Engineer: The target is a RelE/ParE family toxin from a type II toxin-antitoxin system in Rhodobacterales, with this sequence: MKLHLKPRARADLLAIRAWGEDTWGPQRSREFLEGLIEAIERLLEFPHLGRARPAFFPGLRSIRYRGYVIFYIPEADRIEVIAVLHERRNQAALDFASRVEES

The starting design is an 81-residue minibinder: DEEEKEQERILLRGFYKILSEAFENNPPNEEILRKAAKKILKAARKAVKKNGIKRKVFRRFLRKMREFLRENFAEFEGVWQ

The predicted pose of the binder on its target:
């Protein structure tokens, strides 16, 4: 099982890191990001741990980590990470189909 | 402290495995979670006996389990009480 971050999901993580560095400083931001990545990596062993979100996109699942929501699709040979959004963001407005179509 | 980290890892991996298997083909609902809770508790007790898991580690596991469920499945909090 391999982990694949869609381009905009990678951008989401980079933005979270930058925001944390500006808000908490580099040490706390690193600790937070490490925990977030650990939560994402856990899905490699436990792919159905997240809540199913078929209304957003077929096969989409989500799991929360400390105010963020990780959106992913488990595939036979990999976990596709589609988005990592702050929980206060309007998730229903996100174009998951567009993100899934990215290489 | 390495022993305690390993004991905690054993319990948490069992918890995550049972939940992931329960949700593979089913949306979460009260009945699915109630069945999973019984399996989790049974597996945890077995692991405690098999591995000599310390009482404080088991209490820490329960706290982390409840925190995860509250964060991700709050509408079913009564199931885990």
């Amino acid at each position: 099982m391999k982990l694949h971050l869609k381009p905009r999901a990678r951008a989401d993580l980079l933005a979270i890191r930058a925001w944390g560095e500006d808000t908490w400083g580099p040490q706390r931001s690193r600790e937070f990001l490490e925990g977030l990545i650990e939560a994402i990596e856990r899905l490699l062993e436990f792919p159905h741990l997240g809540r199913a979100r078929p209304a957003f996109f077929p096969g989409l699942r989500s799991i929360r980590y400390r105010g963020y929501v990780i959106f992913y699709i488990p595939e036979a040979d990999r976990i596709e990470v589609i988005a990592v959004l702050h929980e206060r963001r309007n998730q229903a407005a996100l174009d998951f189909a567009s993100r899934v179509e990215e290489s | 402290d390495e022993e305690e980290k390993e004991q905690e890892r054993i319990l948490l991996r069992g918890f995550y495995k049972i939940l992931s298997e329960a949700f593979e083909n089913n949306p979460p609902n009260e009945e699915i979670l109630r069945k999973a809770a019984k399996k989790i508790l049974k597996a945890a007790r077995k692991a405690v006996k098999k591995n000599g898991i310390k009482r404080k580690v088991f209490r820490r596991f329960l706290r982390k389990m409840r925190e995860f469920l509250r964060e991700n499945f709050a509408e079913f909090e009564g199931v885990w009480q």

How does it sit?

Analyst: All structures and outcomes here are computed, not measured. The binder's helix 1 lies along a target loop, with Tyr16, Lys17, Leu19, Ser20 and Glu24 covering the target's Phe46, His48 and Leu49. From helix 3, Phe68 meets target Leu49 and Ile63, while Glu71 and Asn72 hydrogen-bond to the target backbone at Arg66 and Arg64, respectively. Salt bridges join binder Arg13 to target Glu45, and binder Glu75 to target Arg51.

Engineer: What does Phe68→Ile + Glu75→Gln do to the binder?

Analyst: The modelled interaction gets far weaker, and the mutant cannot be placed reliably. It may miss the ring against target Leu49 and Ile63, the charge facing target Arg51, or both.

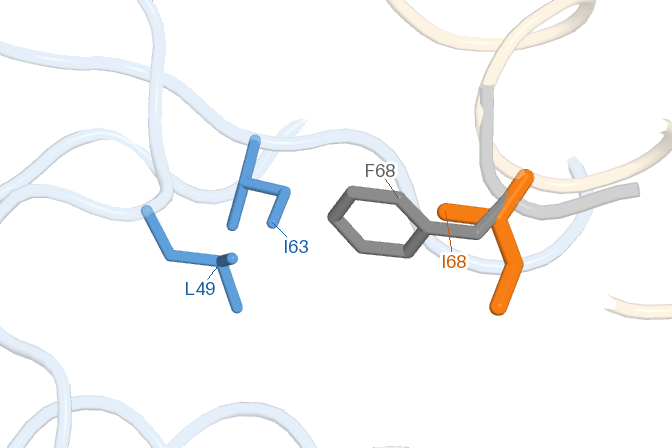
Phe68→Ile beside target Leu49 and Ile63, with the old side chain gray, the new one orange and target residues blue. The close-ups each come from a single predicted structure, whose polar contacts are dashed; the description keeps to bonds found in a majority of the models.

Engineer: And Ser20→Asp + Phe23→Met?

Analyst: This is expected to be a stronger binder, and it becomes the current lead. Asp20 keeps serine's hydrogen bond to the backbone of target His48 and adds one to its side chain. Met23 also touches His48, while position 23's backbone bond to target Arg61 and Arg13's contact with target Phe46 disappear. Closer engagement of the histidine may explain the gain, though neither edit is isolated.

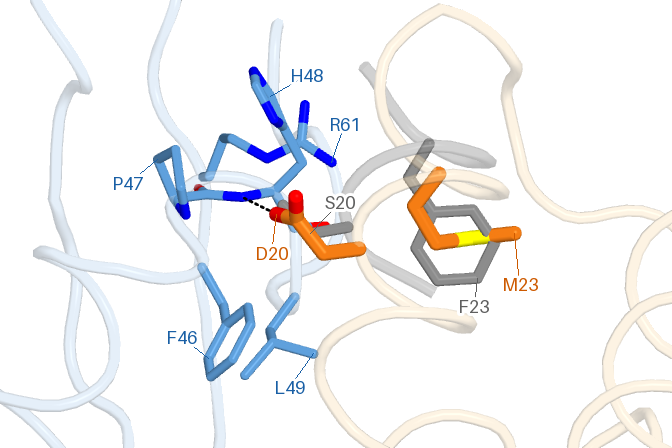
Ser20→Asp + Phe23→Met with target Phe46, His48, Leu49 and Arg61.

Engineer: From there, what about Asp20→Met?

Analyst: Predicted binding is much weaker, with no dependable placement. Methionine cannot reproduce aspartate's hydrogen bonds to target His48, and is probably too long for this spot against the loop.

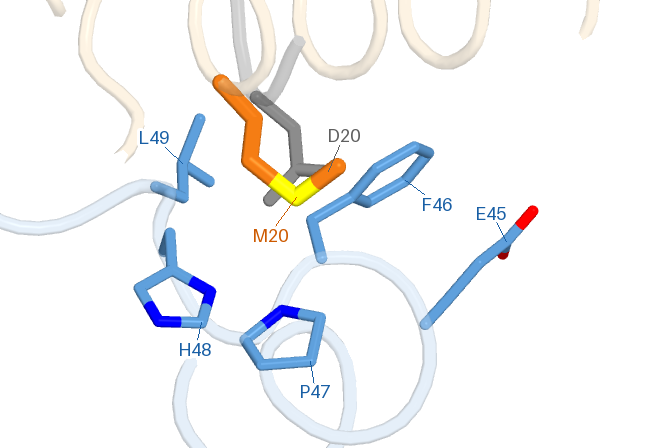
Asp20→Met beside the target stretch from Glu45 to Leu49.

Engineer: How does Arg13→Tyr + Asp20→Trp fare?

Analyst: The modelled interaction weakens sharply, and no trustworthy complex emerges. Tyrosine gives up the charge that pairs with target Glu45, and tryptophan puts a bulky ring where aspartate bonds to target His48. The methionine result suggests that position 20 could be enough to explain it.

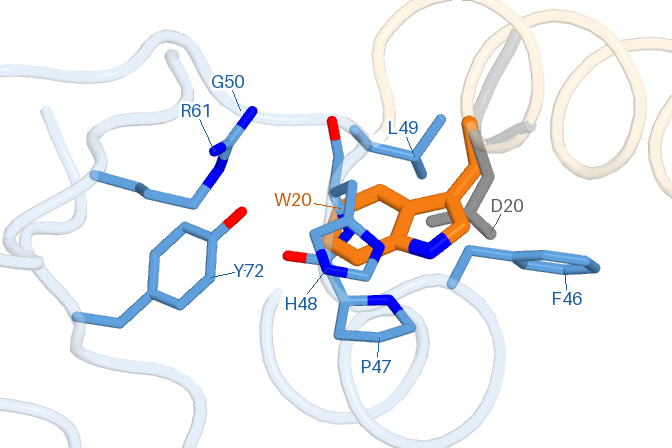
Asp20→Trp, with the mutant laid onto the earlier design's pose, near target Phe46, His48, Leu49 and Arg61.

Engineer: What happens with Glu24→Lys?

Analyst: Expected binding is about the same, so the current lead stays. Either side chain rests against target His48, which suggests that this contact does not depend on charge.

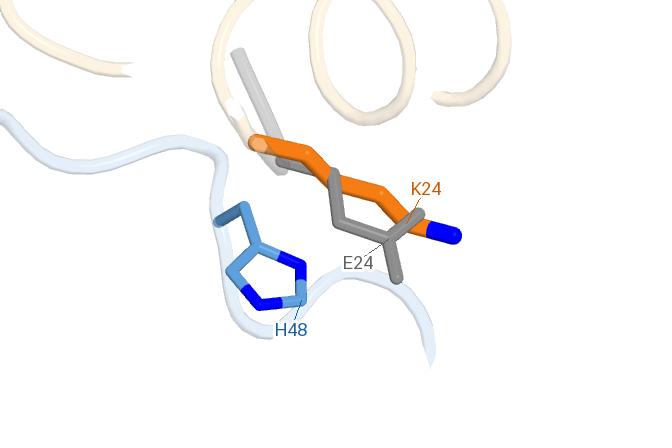
Glu24→Lys next to target His48.

Engineer: And Arg13→Leu + Asn72→Asp?

Analyst: That mutant is expected to be a far weaker binder. Leu13 touches target Phe46 but forfeits the salt bridge to Glu45. Asp72 keeps its backbone bond to target Arg51 yet loses hold of Arg64, perhaps because a carboxylate cannot donate a hydrogen bond as an amide can. Binder Phe68 also leaves target Leu49, and Glu71 loses its bond to the target's Arg66 backbone. Either edit could contribute.

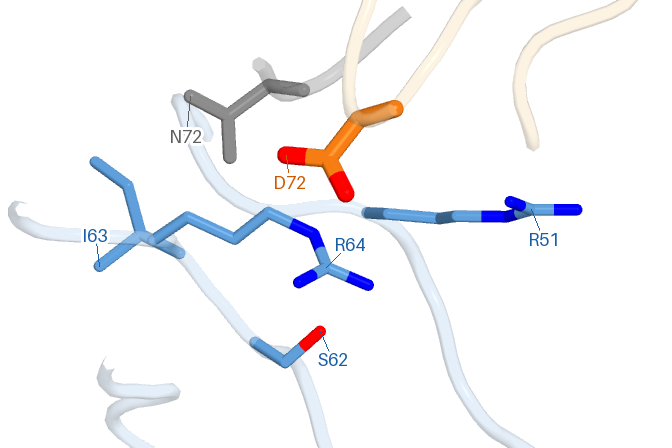
Asn72→Asp among target Arg51, Ser62, Ile63 and Arg64.

Engineer: What about Pro28→Asn, in a binder loop?

Analyst: The modelled interaction is essentially unchanged, and proline stays. It only grazes target Arg51, whereas asparagine contacts target Ala52 and hydrogen-bonds to its backbone. Binder Glu71 meanwhile trades its bond to target Arg66 for one to Arg64. An added hydrogen bond need not bring a net gain.

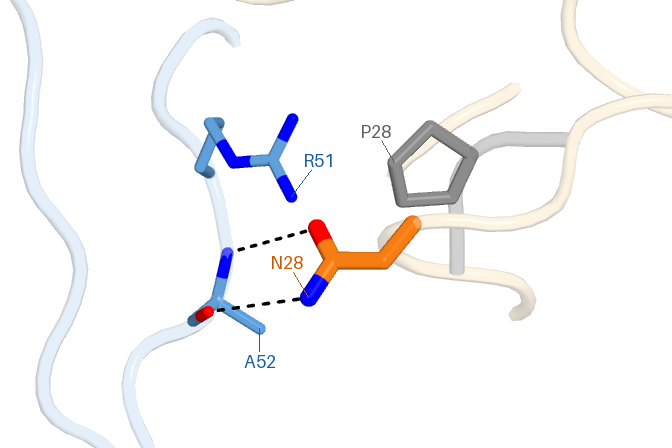
Pro28→Asn near target Arg51 and Ala52.

Engineer: How does Asp20→Ser + Glu75→Gln compare?

Analyst: It is predicted to bind more weakly than the current lead. Ser20 retains the bond to target His48's backbone but not to its side chain. Gln75 merely brushes target Arg51, and binder Asn72 loses its backbone bond to that arginine, although Arg13 regains target Phe46. Both acids plausibly help, but their shares cannot be separated.

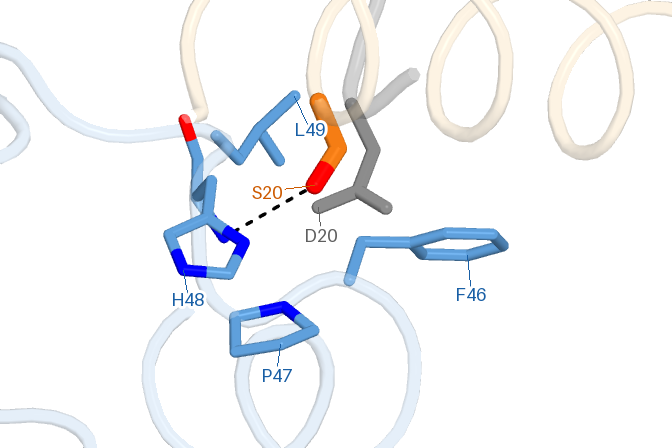
Asp20→Ser against target Phe46, Pro47, His48 and Leu49.

Engineer: And Glu24→Asp + Phe76→Trp?

Analyst: The modelled interaction gets weaker. Asp24 stays against target His48 and even adds a hydrogen bond to it, while Trp76 loses phenylalanine's glancing contact with target Arg51. These contacts do not readily explain the decline.

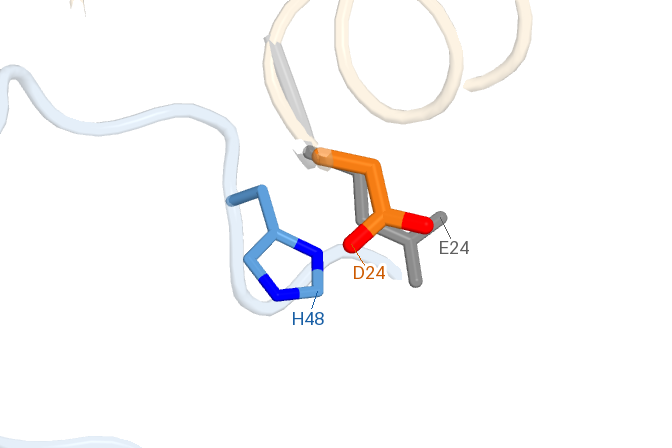
Glu24→Asp beside target His48.

Engineer: What does Ala74→Lys do?

Analyst: Predicted strength holds level, so the edit is not kept. Neither residue makes lasting contact with the target from this loop position, which probably explains the tolerance.

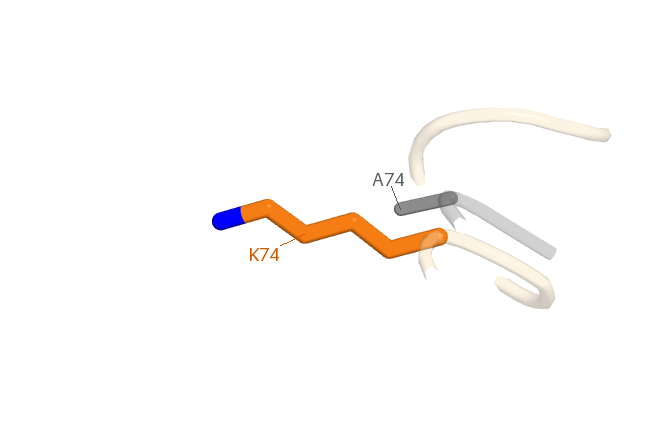
Ala74→Lys, with no target residue close enough to draw.

Engineer: What about Glu21→Lys + Glu24→Lys?

Analyst: The mutant is expected to bind about as well as the current lead, which stays. Position 21 remains off the interface, and Lys24 preserves the contact with target His48. Even reversing both charges seems to matter little.

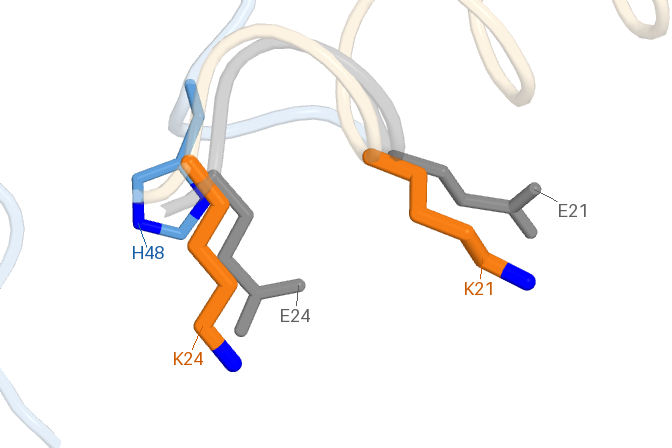
Glu21→Lys + Glu24→Lys with target His48.

Engineer: And Glu75→Asp?

Analyst: There is no real change in the modelled interaction, and Glu75 remains. The shorter acid still forms the salt bridge with target Arg51, so charge appears more important here than length.

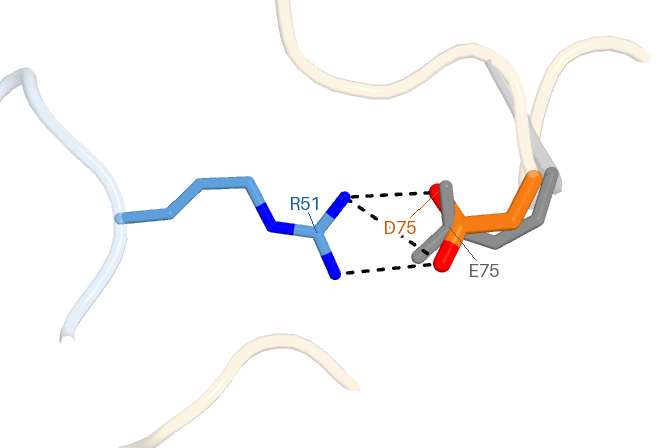
Glu75→Asp facing target Arg51.

Engineer: How does Arg13→His come out?

Analyst: About even in predicted binding, so arginine stays. Histidine replaces the salt bridge to target Glu45 with a hydrogen bond and also leans on target Phe46. The new contacts may offset the old one.

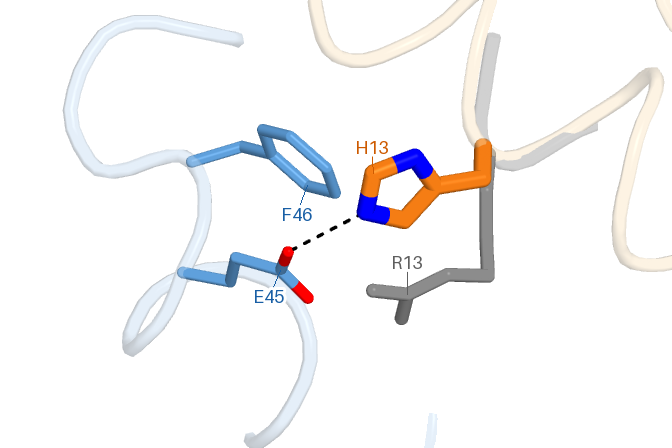
Arg13→His beside target Glu45 and Phe46.

Engineer: What happens with Asn72→Phe?

Analyst: The modelled interaction becomes much weaker. The ring lies against target Gly50 and Arg51, and the hydrogen bonds to Arg51 and the Arg64 backbone vanish. Binder Glu71 also loses its bond to target Arg66, and Phe73 its contact with Arg51. Hydrogen bonding at position 72 seems to keep this whole stretch aligned with the target.

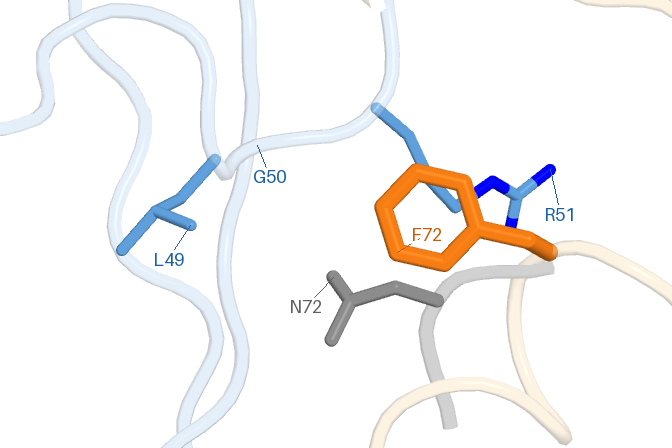
Asn72→Phe, with the old binder laid onto the new pose, near target Leu49, Gly50 and Arg51.

Engineer: And Tyr16→Met + Lys17→Val?

Analyst: A weaker binder is expected. Met16 still reaches target Arg42, Phe46 and Leu49, and Val17 still meets Phe46, but the hydrogen bond that Tyr16 makes to Arg42 in the current lead is gone. New contacts from binder Arg13 to target Phe46 and binder Glu71 to target Arg64 do not compensate. Losing tyrosine's ring and hydroxyl may matter, as may valine's poor fit in helices.

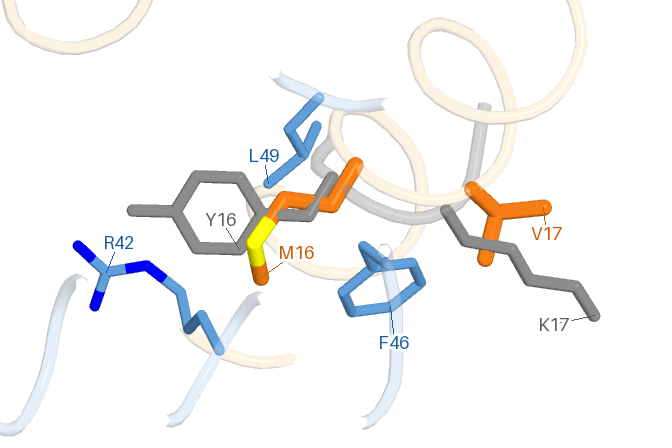
Tyr16→Met + Lys17→Val with target Arg42, Phe46 and Leu49.

Engineer: What about Asn72→Gln?

Analyst: The modelled interaction gets stronger, making this mutant the current lead. Like asparagine, glutamine lies against target Arg64 and bonds to its backbone, while its own backbone bonds to target Arg51. Those unchanged contacts do not explain the gain, though the longer amide may reach the strand with less strain.

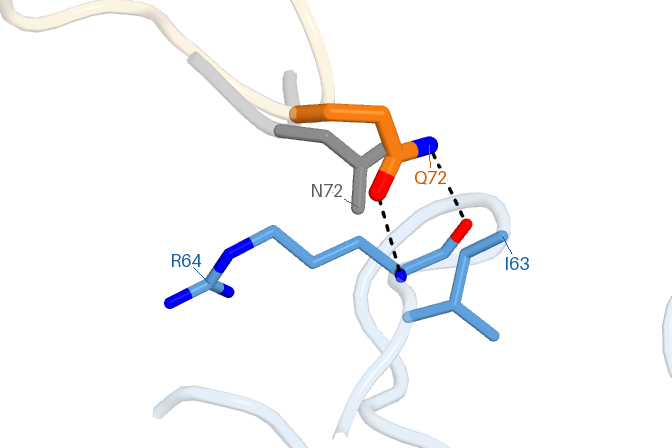
Asn72→Gln beside target Ile63 and Arg64.

Engineer: Which design is best overall?

Analyst: The one carrying Ser20→Asp + Phe23→Met + Asn72→Gln. Its interface is confidently predicted, and it is expected to be a stronger binder than the start: DEEEKEQERILLRGFYKILDEAMENNPPNEEILRKAAKKILKAARKAVKKNGIKRKVFRRFLRKMREFLREQFAEFEGVWQ

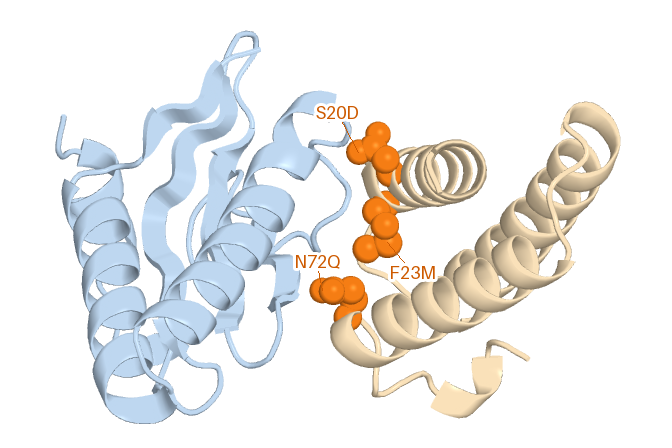
The whole final complex, with the target pale blue, the binder pale orange and side chains that differ from the start as orange spheres.

Engineer: So what does this target want from a binder?

Analyst: The predictions favor hydrogen bonds to its exposed backbone, set beside a hydrophobic patch. Binder position 20 suits a small polar residue, and in the final design Asp20 bonds to the backbone of target His48 and Leu49. Position 72 suits an amide facing target Arg64, preferably glutamine. Binder Tyr16, Leu19 and Phe68 cover the patch formed by target Phe46, Leu49 and Ile63, while Met23, Phe73 and either acid at 75 surround target Arg51.

Lysine is tolerated at binder positions 21, 24 and 74, as are histidine at 13 and asparagine at 28. The predictions most clearly disfavor large hydrophobic side chains at 20 and 72. On the less certain evidence of paired edits, they also argue against aspartate at 72, neutralizing 75, and removing the aromatic rings at 16 and 68.